# Nanobody variants against an archaeal PIN domain-containing protein

The nanobody covered a mostly helical surface of its target, an archaeal PIN domain-containing protein, where leucines and aromatic residues lay among lysines and an arginine. All structures and outcomes here were predictions, with no binding measurements behind them.

Target sequence: MIVIDTSALCKFLLKEEGWRDVVPYLQPESDVHAVDMLLTETTNVIWKNVRIYGNFGREDGEKLLGALELLVDKGVITIEENQKYLRRAFELSVEGGIAIYDALFIAQAEALHATLVTCDEKQGKIAEKLGVSVVLL

Starting nanobody: EVQLVESGGGLVQPGGSLRLSCAASGYSLEYDDPGWYRQAPGKGREFVAAISLIGITDYADSVKGRFTISRDNSKNTVYLQMNSLRAEDTAVYYCAAENIAMPGDIYWGQGTQVTVSS

A model of the two together, with the target as the first chain:
């Protein structure tokens, strides 16, 4: 069982360098979970690429949003409400000196006894220090 | 039933051009990252080119600048334009498709022969 964060999902979705390294962790046997913050943050990344960075147009942004929706609708990623983890995420964010939205993924991984899959080295080190198993891509 | 059918292979002289097509049936390529692989006799299947659902392309170094991958979702088809063909491009070319919702699960076509010889 794994928890995937926004950095790892976006690496796959946007075909960033090394994106194939994410593929093994999106298999059915990985039993992939995320908090619903994943959806908001990924949508924000797509929006920035369209409006701020200009890396692709609105039509392509809509296709990527459709791909995100398909990942959830087909059960590739099981989404949980972040409210379930708020109290623990607050405790971890205070202890680890990290933002609450990052701590939500760590709290979920802790509760599920899951491995956190992330591309964020700082986030990964903090998660390990808090006792969560980590795969850093 | 999902089928990928390649066409456009054949015999061509060095320096010539061919355009391969791969049409999908029973399956929509809209949310796929389709691509092309090739296999020469006695060798393993090697990556040639891929194109993402938003048109981001990737090429093997050996074909970069000579080959162009494209897609037409309205025809459910992916293309490989092969220019400046060389003898080492001789192979069976396979269409491949990987759906975003089934990462790592690749559907393969049956292949089309490309032969480059004088």
């Amino acid at each position: 069982m794994i928890v995937i964060d926004t950095s790892a999902l976006c690496k796959f979705l946007l075909k960033e360098e090394g994106w194939r390294d994410v593929v093994p962790y999106l298999q059915p046997e990985s039993d992939v979970h995320a908090v619903d913050m994943l959806l908001t943050e990924t949508t924000n990344v797509i929006w920035k690429n369209v409006r701020i960075y200009g890396n692709f147009g609105r039509e392509d942004g809509e296709k990527l949003l459709g791909a995100l929706e398909l990942l959830v609708d087909k059960g590739v990623i099981t989404i949980e409400e972040n409210q379930k983890y708020l109290r623990r995420a607050f405790e971890l964010s205070v202890e680890g000196g990290i933002a609450i939205y990052d701590a939500l993924f760590i709290a979920q991984a802790e509760a599920l006894h899951a491995t956190l899959v992330t591309c964020d080295e700082k986030q990964g080190k903090i998660a390990e220090k808090l006792g969560v198993s980590v795969v850093l891509l | 039933e999902v089928q990928l059918v390649e066409s456009g292979g054949g015999l061509v002289q060095p320096g010539g051009s061919l355009r391969l097509s791969c049409a999908a049936s029973g399956y929509s390529l809209e949310y796929d990252d389709p691509g092309w692989y090739r296999q020469a006799p006695g060798k393993g299947r090697e990556f040639v080119a891929a194109i993402s659902l938003i048109g981001i392309t990737d090429y093997a170094d050996s074909v970069k600048g000579r080959f162009t991958i494209s897609r037409d979702n309205s025809k459910n088809t992916v293309y490989l334009q092969m220019n400046s063909l060389r003898a080492e491009d001789t192979a069976v070319y396979y269409c491949a498709a990987e759906n975003i919702a089934m990462p790592g699960d690749i559907y393969w076509g049956q292949g089309t022969q490309v032969t480059v010889s004088s």

Residues were numbered sequentially along each chain, without an antibody numbering scheme. At the start, Y31 in the binder's CDR1 lay across target G66, A67 and L70, and binder D33 formed a salt bridge with target K15. CDR2 placed S52, L53 and I54 against target K15, F56, D60, K63 and L64. CDR3 used I100, A101 and P103 to cover target F12, L13, L26, Q27, A67, L70 and K74. Each variant was made from, and compared with, the best binder so far, called the parent sequence.

1. S52L/P103A was computed to be strongly unfavorable. In the parent sequence, S52 had rested against target K15, while P103 had contacted target F12 and L26 and made a backbone hydrogen bond to Q27. The variant could not be placed reliably, so its contacts were unknown. Losing the rigid proline ring or crowding the lysine could each have contributed.

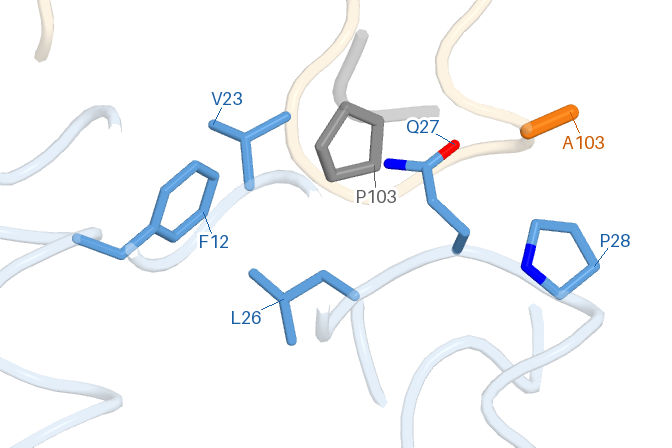
P103A laid onto the earlier pose near target F12, L26 and Q27, with the old side chain gray, the new one orange and target residues blue. Each close-up shows one of several predicted models, with close polar atoms joined by dashes; the text goes by what most predictions agree on, which may be fewer bonds.

2. E30D/N99H/I100V was computed to be favorable and became the parent sequence. In CDR1, D30 grazed target K63, whereas the glutamate had made no lasting contact, and Y31 also gained contact with that lysine. In CDR3, H99 stayed marginally in touch with target L70, and the smaller V100 kept target F12 and A67 but gave up L13. Closer seating of CDR1 may have helped, although no mutation was isolated.

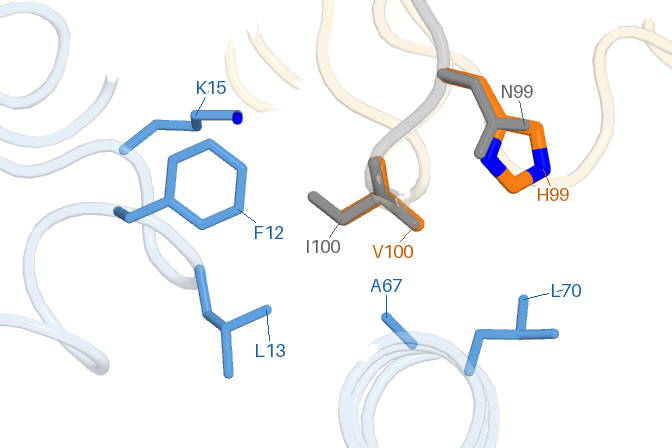
I100V and N99H beside target F12, L13, A67 and L70.

3. I56Q/I106F was computed to be favorable, and both mutations were carried forward. In CDR2, I56 had only skimmed target L14 and K15. Q56 hydrogen-bonded to the backbone of that leucine and lay against the lysine, suggesting that an amide suited this exposed stretch of main chain. F106 in CDR3 added a faint contact with target R20 and may have shared in the gain.

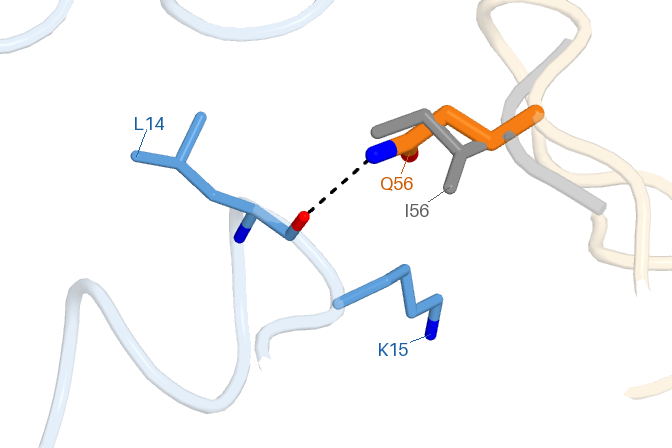
I56Q beside target L14 and K15.

4. For P34L/D105Q, the computed effect was favorable, and this variant became the parent sequence. Position 34 in CDR1 had no stable target contact before or after, while Q105 in CDR3 newly brushed target Q27. Elsewhere, binder D30 gained a backbone hydrogen bond to target K63. Replacing the proline may have let CDR1 settle differently, but the mutated residues' own contacts explained little.

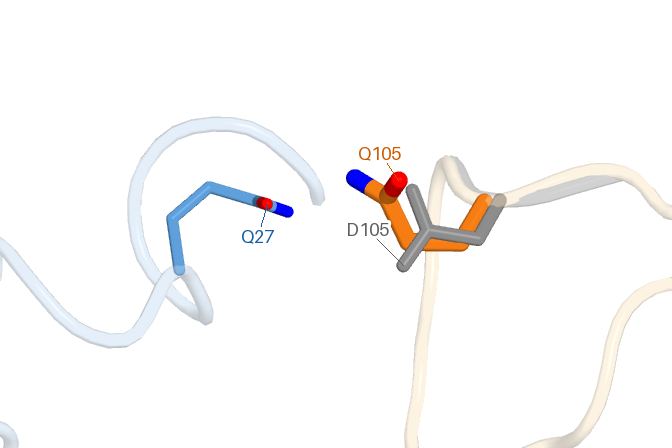
D105Q next to target Q27.

5. D30G/Y31S/S52N was computed to be unfavorable by a wide margin. The binder's Y31 ring had spanned target K63, G66, A67 and L70, whereas serine only just reached L70. G30 lost the hydrogen bond to target K63, and N52 remained at the fringe of target K15. Binder Q56 also lost its contacts, though L53 gained target L64. Stripping CDR1 of its broad helix contact was a plausible cause.

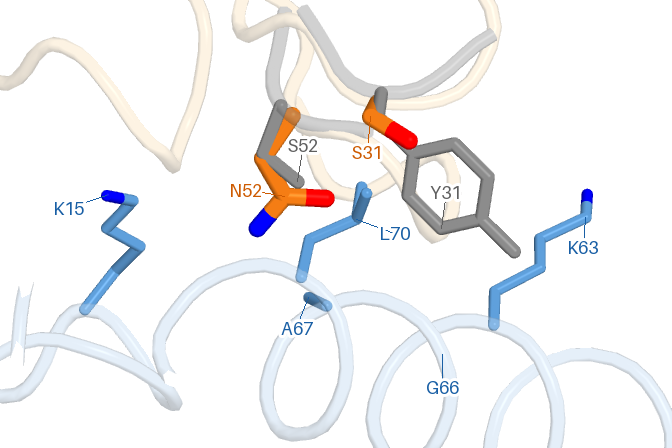
Y31S and S52N with target K15, K63, G66, A67 and L70.

6. Y31R/D33E/L53Q was computed to be unfavorable. R31 retained only target L70, and the longer E33 lay against target W19 instead of pairing with K15. Q53 preserved the contact with target K63, but binder D30 lost its hydrogen bond there. Keeping a negative charge at position 33 had not preserved the salt bridge, which suggested that side-chain length mattered too.

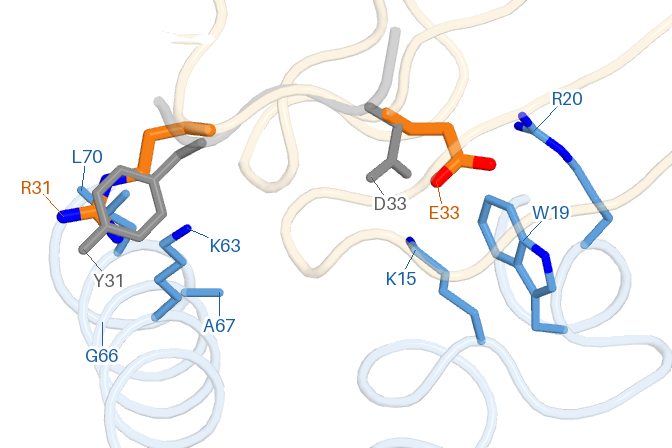
Y31R and D33E among target K15, W19, K63 and L70.

7. The computed outcome of V100I/G104I was strongly unfavorable. I100 contacted target F12 and A67, just as valine had. I104 exchanged glycine's slight contact with target V23 for one against Q27, and neighboring binder P103 lost its backbone hydrogen bond to that glutamine. A branched residue in place of glycine may have distorted CDR3, though the mutations were not tested separately.

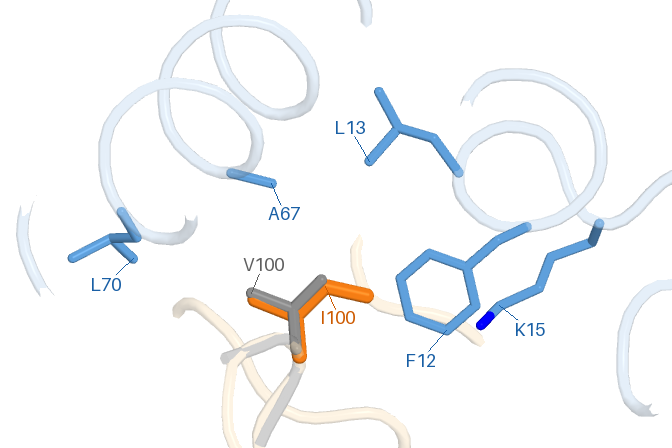
V100I near target F12, L13 and A67.

8. D33N/Q56I was computed to be unfavorable. Neutral N33 kept only a glancing contact with target K15 in place of the salt bridge. I56, lacking a polar side chain, lost the hydrogen bond to the target L14 backbone and also left K15. The salt bridge from binder E98 to target R20 disappeared as well, so weakened polar anchoring was the likely explanation.

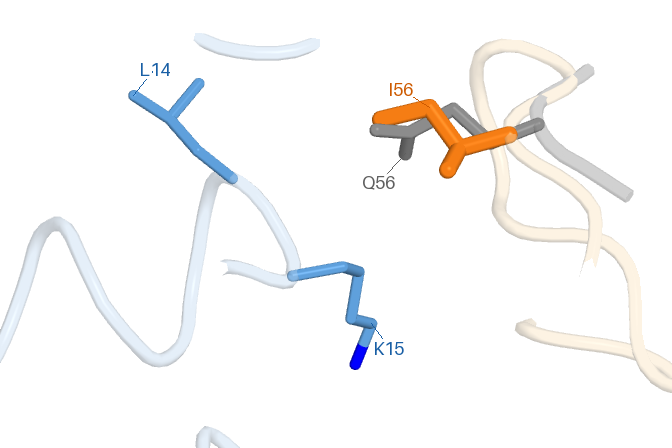
Q56I alongside target L14 and K15.

9. A101M/F106Y, both in CDR3, was computed to be unfavorable. M101 added target L70 to the alanine's contact with K74, and Y106 hydrogen-bonded to target R20, which phenylalanine had only grazed. These apparent gains did not explain the outcome.

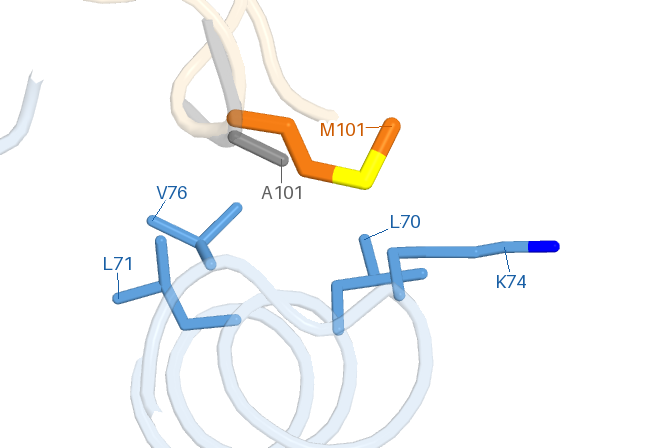
A101M with target L70, L71, K74 and V76.

10. With Y31I/H99Y, the computed change was highly unfavorable. I31 kept just a trace of contact with target L70, and Y99 sat loosely by target L70 and K74. Binder D30 lost its hydrogen bond, and binder P103 lost contact with target V23. Hydrophobicity alone seemed insufficient at position 31, where a flat ring could lie over the target's small G66 and A67.

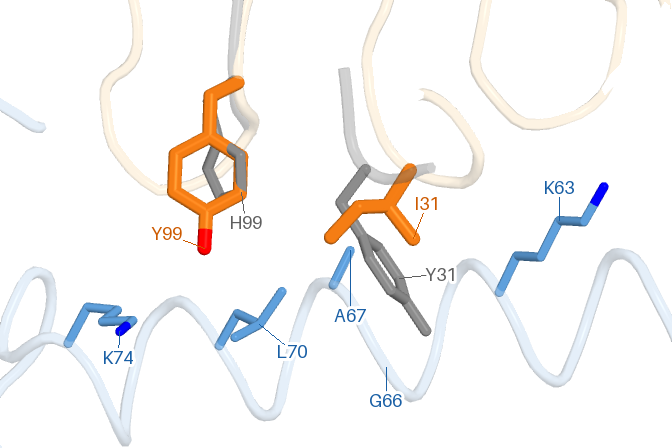
Y31I and H99Y near target K63, G66, A67, L70 and K74.

11. L53S/A101N was computed to be strongly unfavorable. Shortening L53 in CDR2 left little contact with target K63, and binder D30 no longer hydrogen-bonded to that residue. N101 still met target K74. The leucine may have supported the arrangement around target K63, and placing a polar amide near the target's leucines may have added a cost.

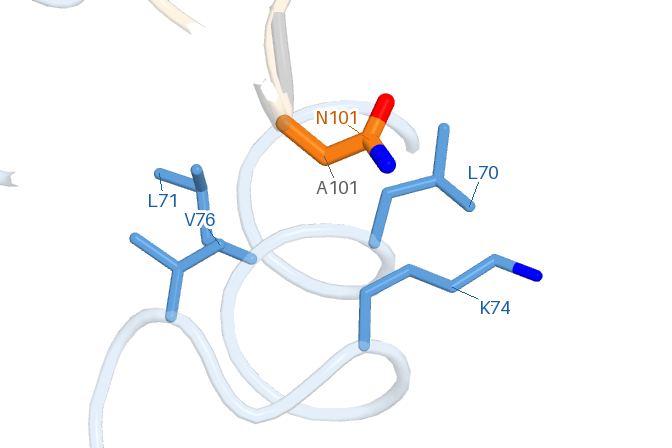
A101N beside target L70, L71, K74 and V76.

12. D30Y/Y31D/I54M had a large unfavorable computed effect. Y30 kept the backbone hydrogen bond and leaned on target K63. D31 formed a salt bridge with the same lysine and retained target L70, but left G66 and A67. M54 held target F56, D60 and L64 while losing K63. The new charge pair apparently could not offset the lost nonpolar fit.

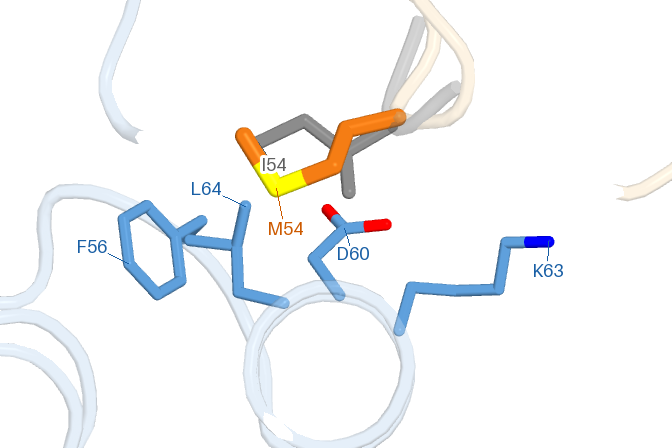
I54M among target F56, D60, K63 and L64.

13. D30N/V100S was computed to be unfavorable. N30 lost the hydrogen bond to target K63, and S100 only skirted target F12, A67 and L71, although binder A101 picked up target L70. Serine was probably too small and polar for the patch that valine had occupied, but the lost charge at position 30 could also have mattered.

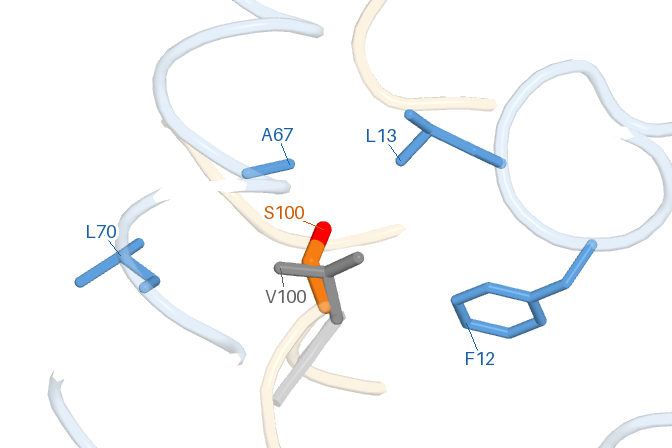
V100S near target F12, L13, A67 and L70.

14. For L53M/Q56Y/F106G, the computed result was unfavorable. M53 extended beyond target K63 to L64 and A67. Y56 left target L14 and K15 and hydrogen-bonded to the backbone of target N55 instead. G106 made no persistent contact, and binder E98 lost its salt bridge with target R20. The losses seemed to outweigh the new contacts.

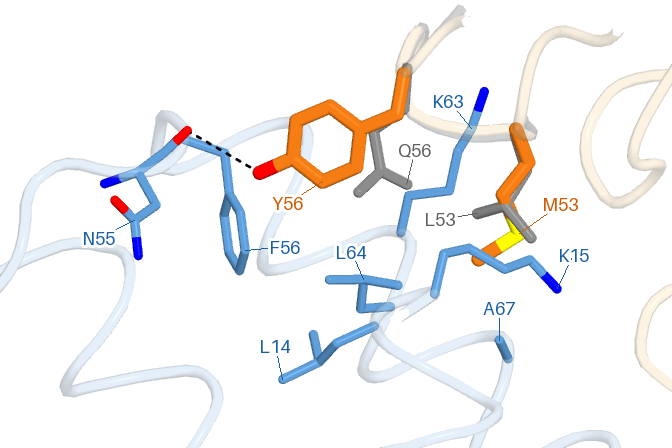
L53M and Q56Y with target L14, K15, N55, K63, L64 and A67.

15. I54L/Q56S, both in CDR2, was computed to be unfavorable. L54 retained target D60, K63 and L64 but lost F56, while S56 no longer engaged the target. Serine was presumably too short to reach the target L14 backbone, and leucine's different branching may have fitted less well than isoleucine's.

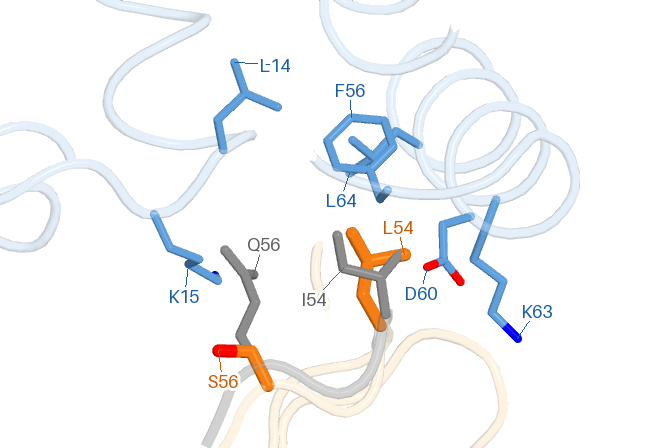
I54L and Q56S beside target L14, K15, F56, D60, K63 and L64.

16. Y31T/I54Y was computed to be unfavorable. T31 contacted only target L70, and binder D30 lost its hydrogen bond. The larger Y54 left target K63 and reached L14, hydrogen-bonding to its backbone, while binder Q56 lost its own bond there. The variant thus appeared to trade one hydrogen bond for another in CDR2 while giving up CDR1 coverage.

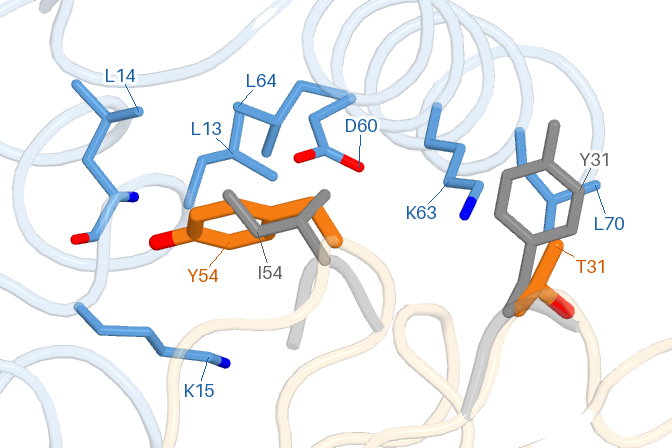
I54Y and Y31T among target L14, D60, K63, L64 and L70.

17. The computed effect of Y31R/D33Q/S52E was strongly unfavorable. R31 hydrogen-bonded to the target K63 backbone but lost the ring's broad contact, and binder D30 lost its bond. Q33 and E52 both lay against target K15 without forming a salt bridge, while binder A101 gained target L70. An acid at position 52 did not appear to substitute for D33.

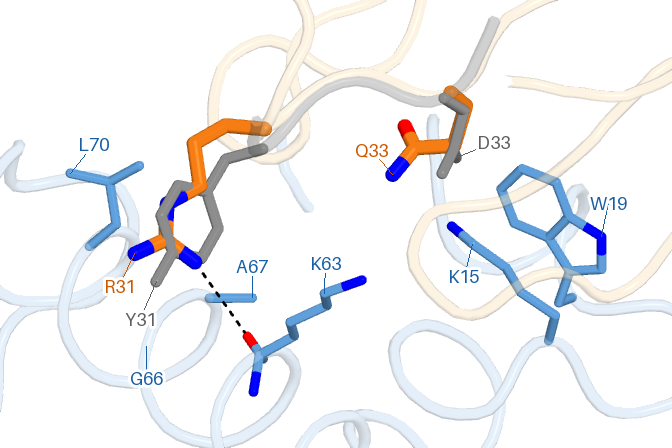
Y31R and D33Q near target K15, K63, G66, A67 and L70.

18. L53M/A101V was computed to be roughly neutral, and the parent sequence was retained. M53 kept target K63 and added A67, while V101 reached target L70, L71 and V76 as well as K74. These larger nonpolar side chains seemed to be tolerated together, but their wider contact brought no predicted benefit.

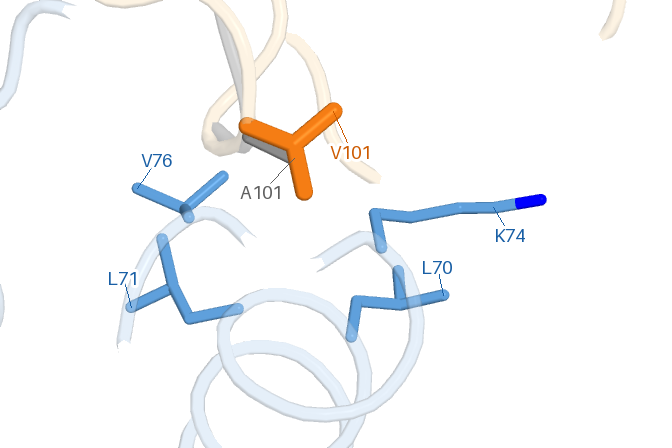
A101V with target L70, L71, K74 and V76.

The best design was variant 4, which carried E30D/P34L/I56Q/N99H/I100V/D105Q/I106F. It was computed to be far more favorable than the starting nanobody, and its interface was predicted with confidence.

Final nanobody: EVQLVESGGGLVQPGGSLRLSCAASGYSLDYDDLGWYRQAPGKGREFVAAISLIGQTDYADSVKGRFTISRDNSKNTVYLQMNSLRAEDTAVYYCAAEHVAMPGQFYWGQGTQVTVSS

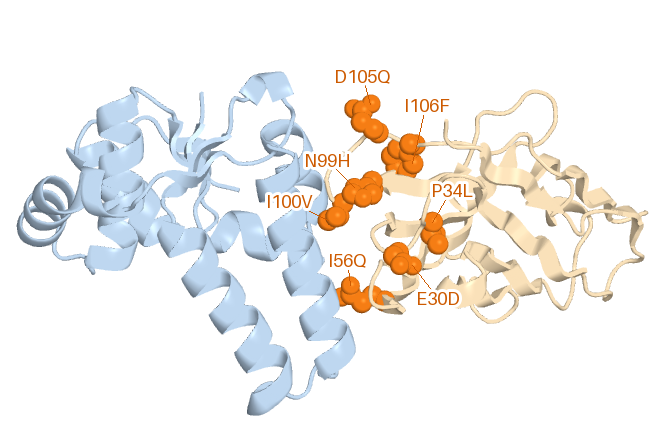
The whole final complex, with the target pale blue, the binder pale orange and side chains that differ from the start as orange spheres.

Against this target, the predictions favored closely fitting nonpolar side chains on the helices. In the binder, that meant the aromatic Y31 over target K63, G66, A67 and L70, leucine or possibly methionine at 53 beside target K63, and isoleucine at 54 against target F56, D60, K63 and L64. In CDR3 they favored a compact V100 on target F12 and A67, a small nonpolar residue at 101 by target K74, and P103 on target F12, V23 and L26, followed by glycine.

The favored polar anchors were binder D33 and E98, paired with target K15 and R20 respectively, and the amide of binder Q56 reaching the target L14 backbone. Backbone hydrogen bonds from binder D30 to target K63 and from binder P103 to target Q27 completed the interface.

Because mutations always came in groups, these preferences remained inferences. The predictions argued against replacing Y31, neutralizing or lengthening D33, putting serine at 53, 56 or 100, and disturbing P103 or G104. Added bulk or new contacts alone were no assurance of better predicted binding, especially where existing anchors were lost.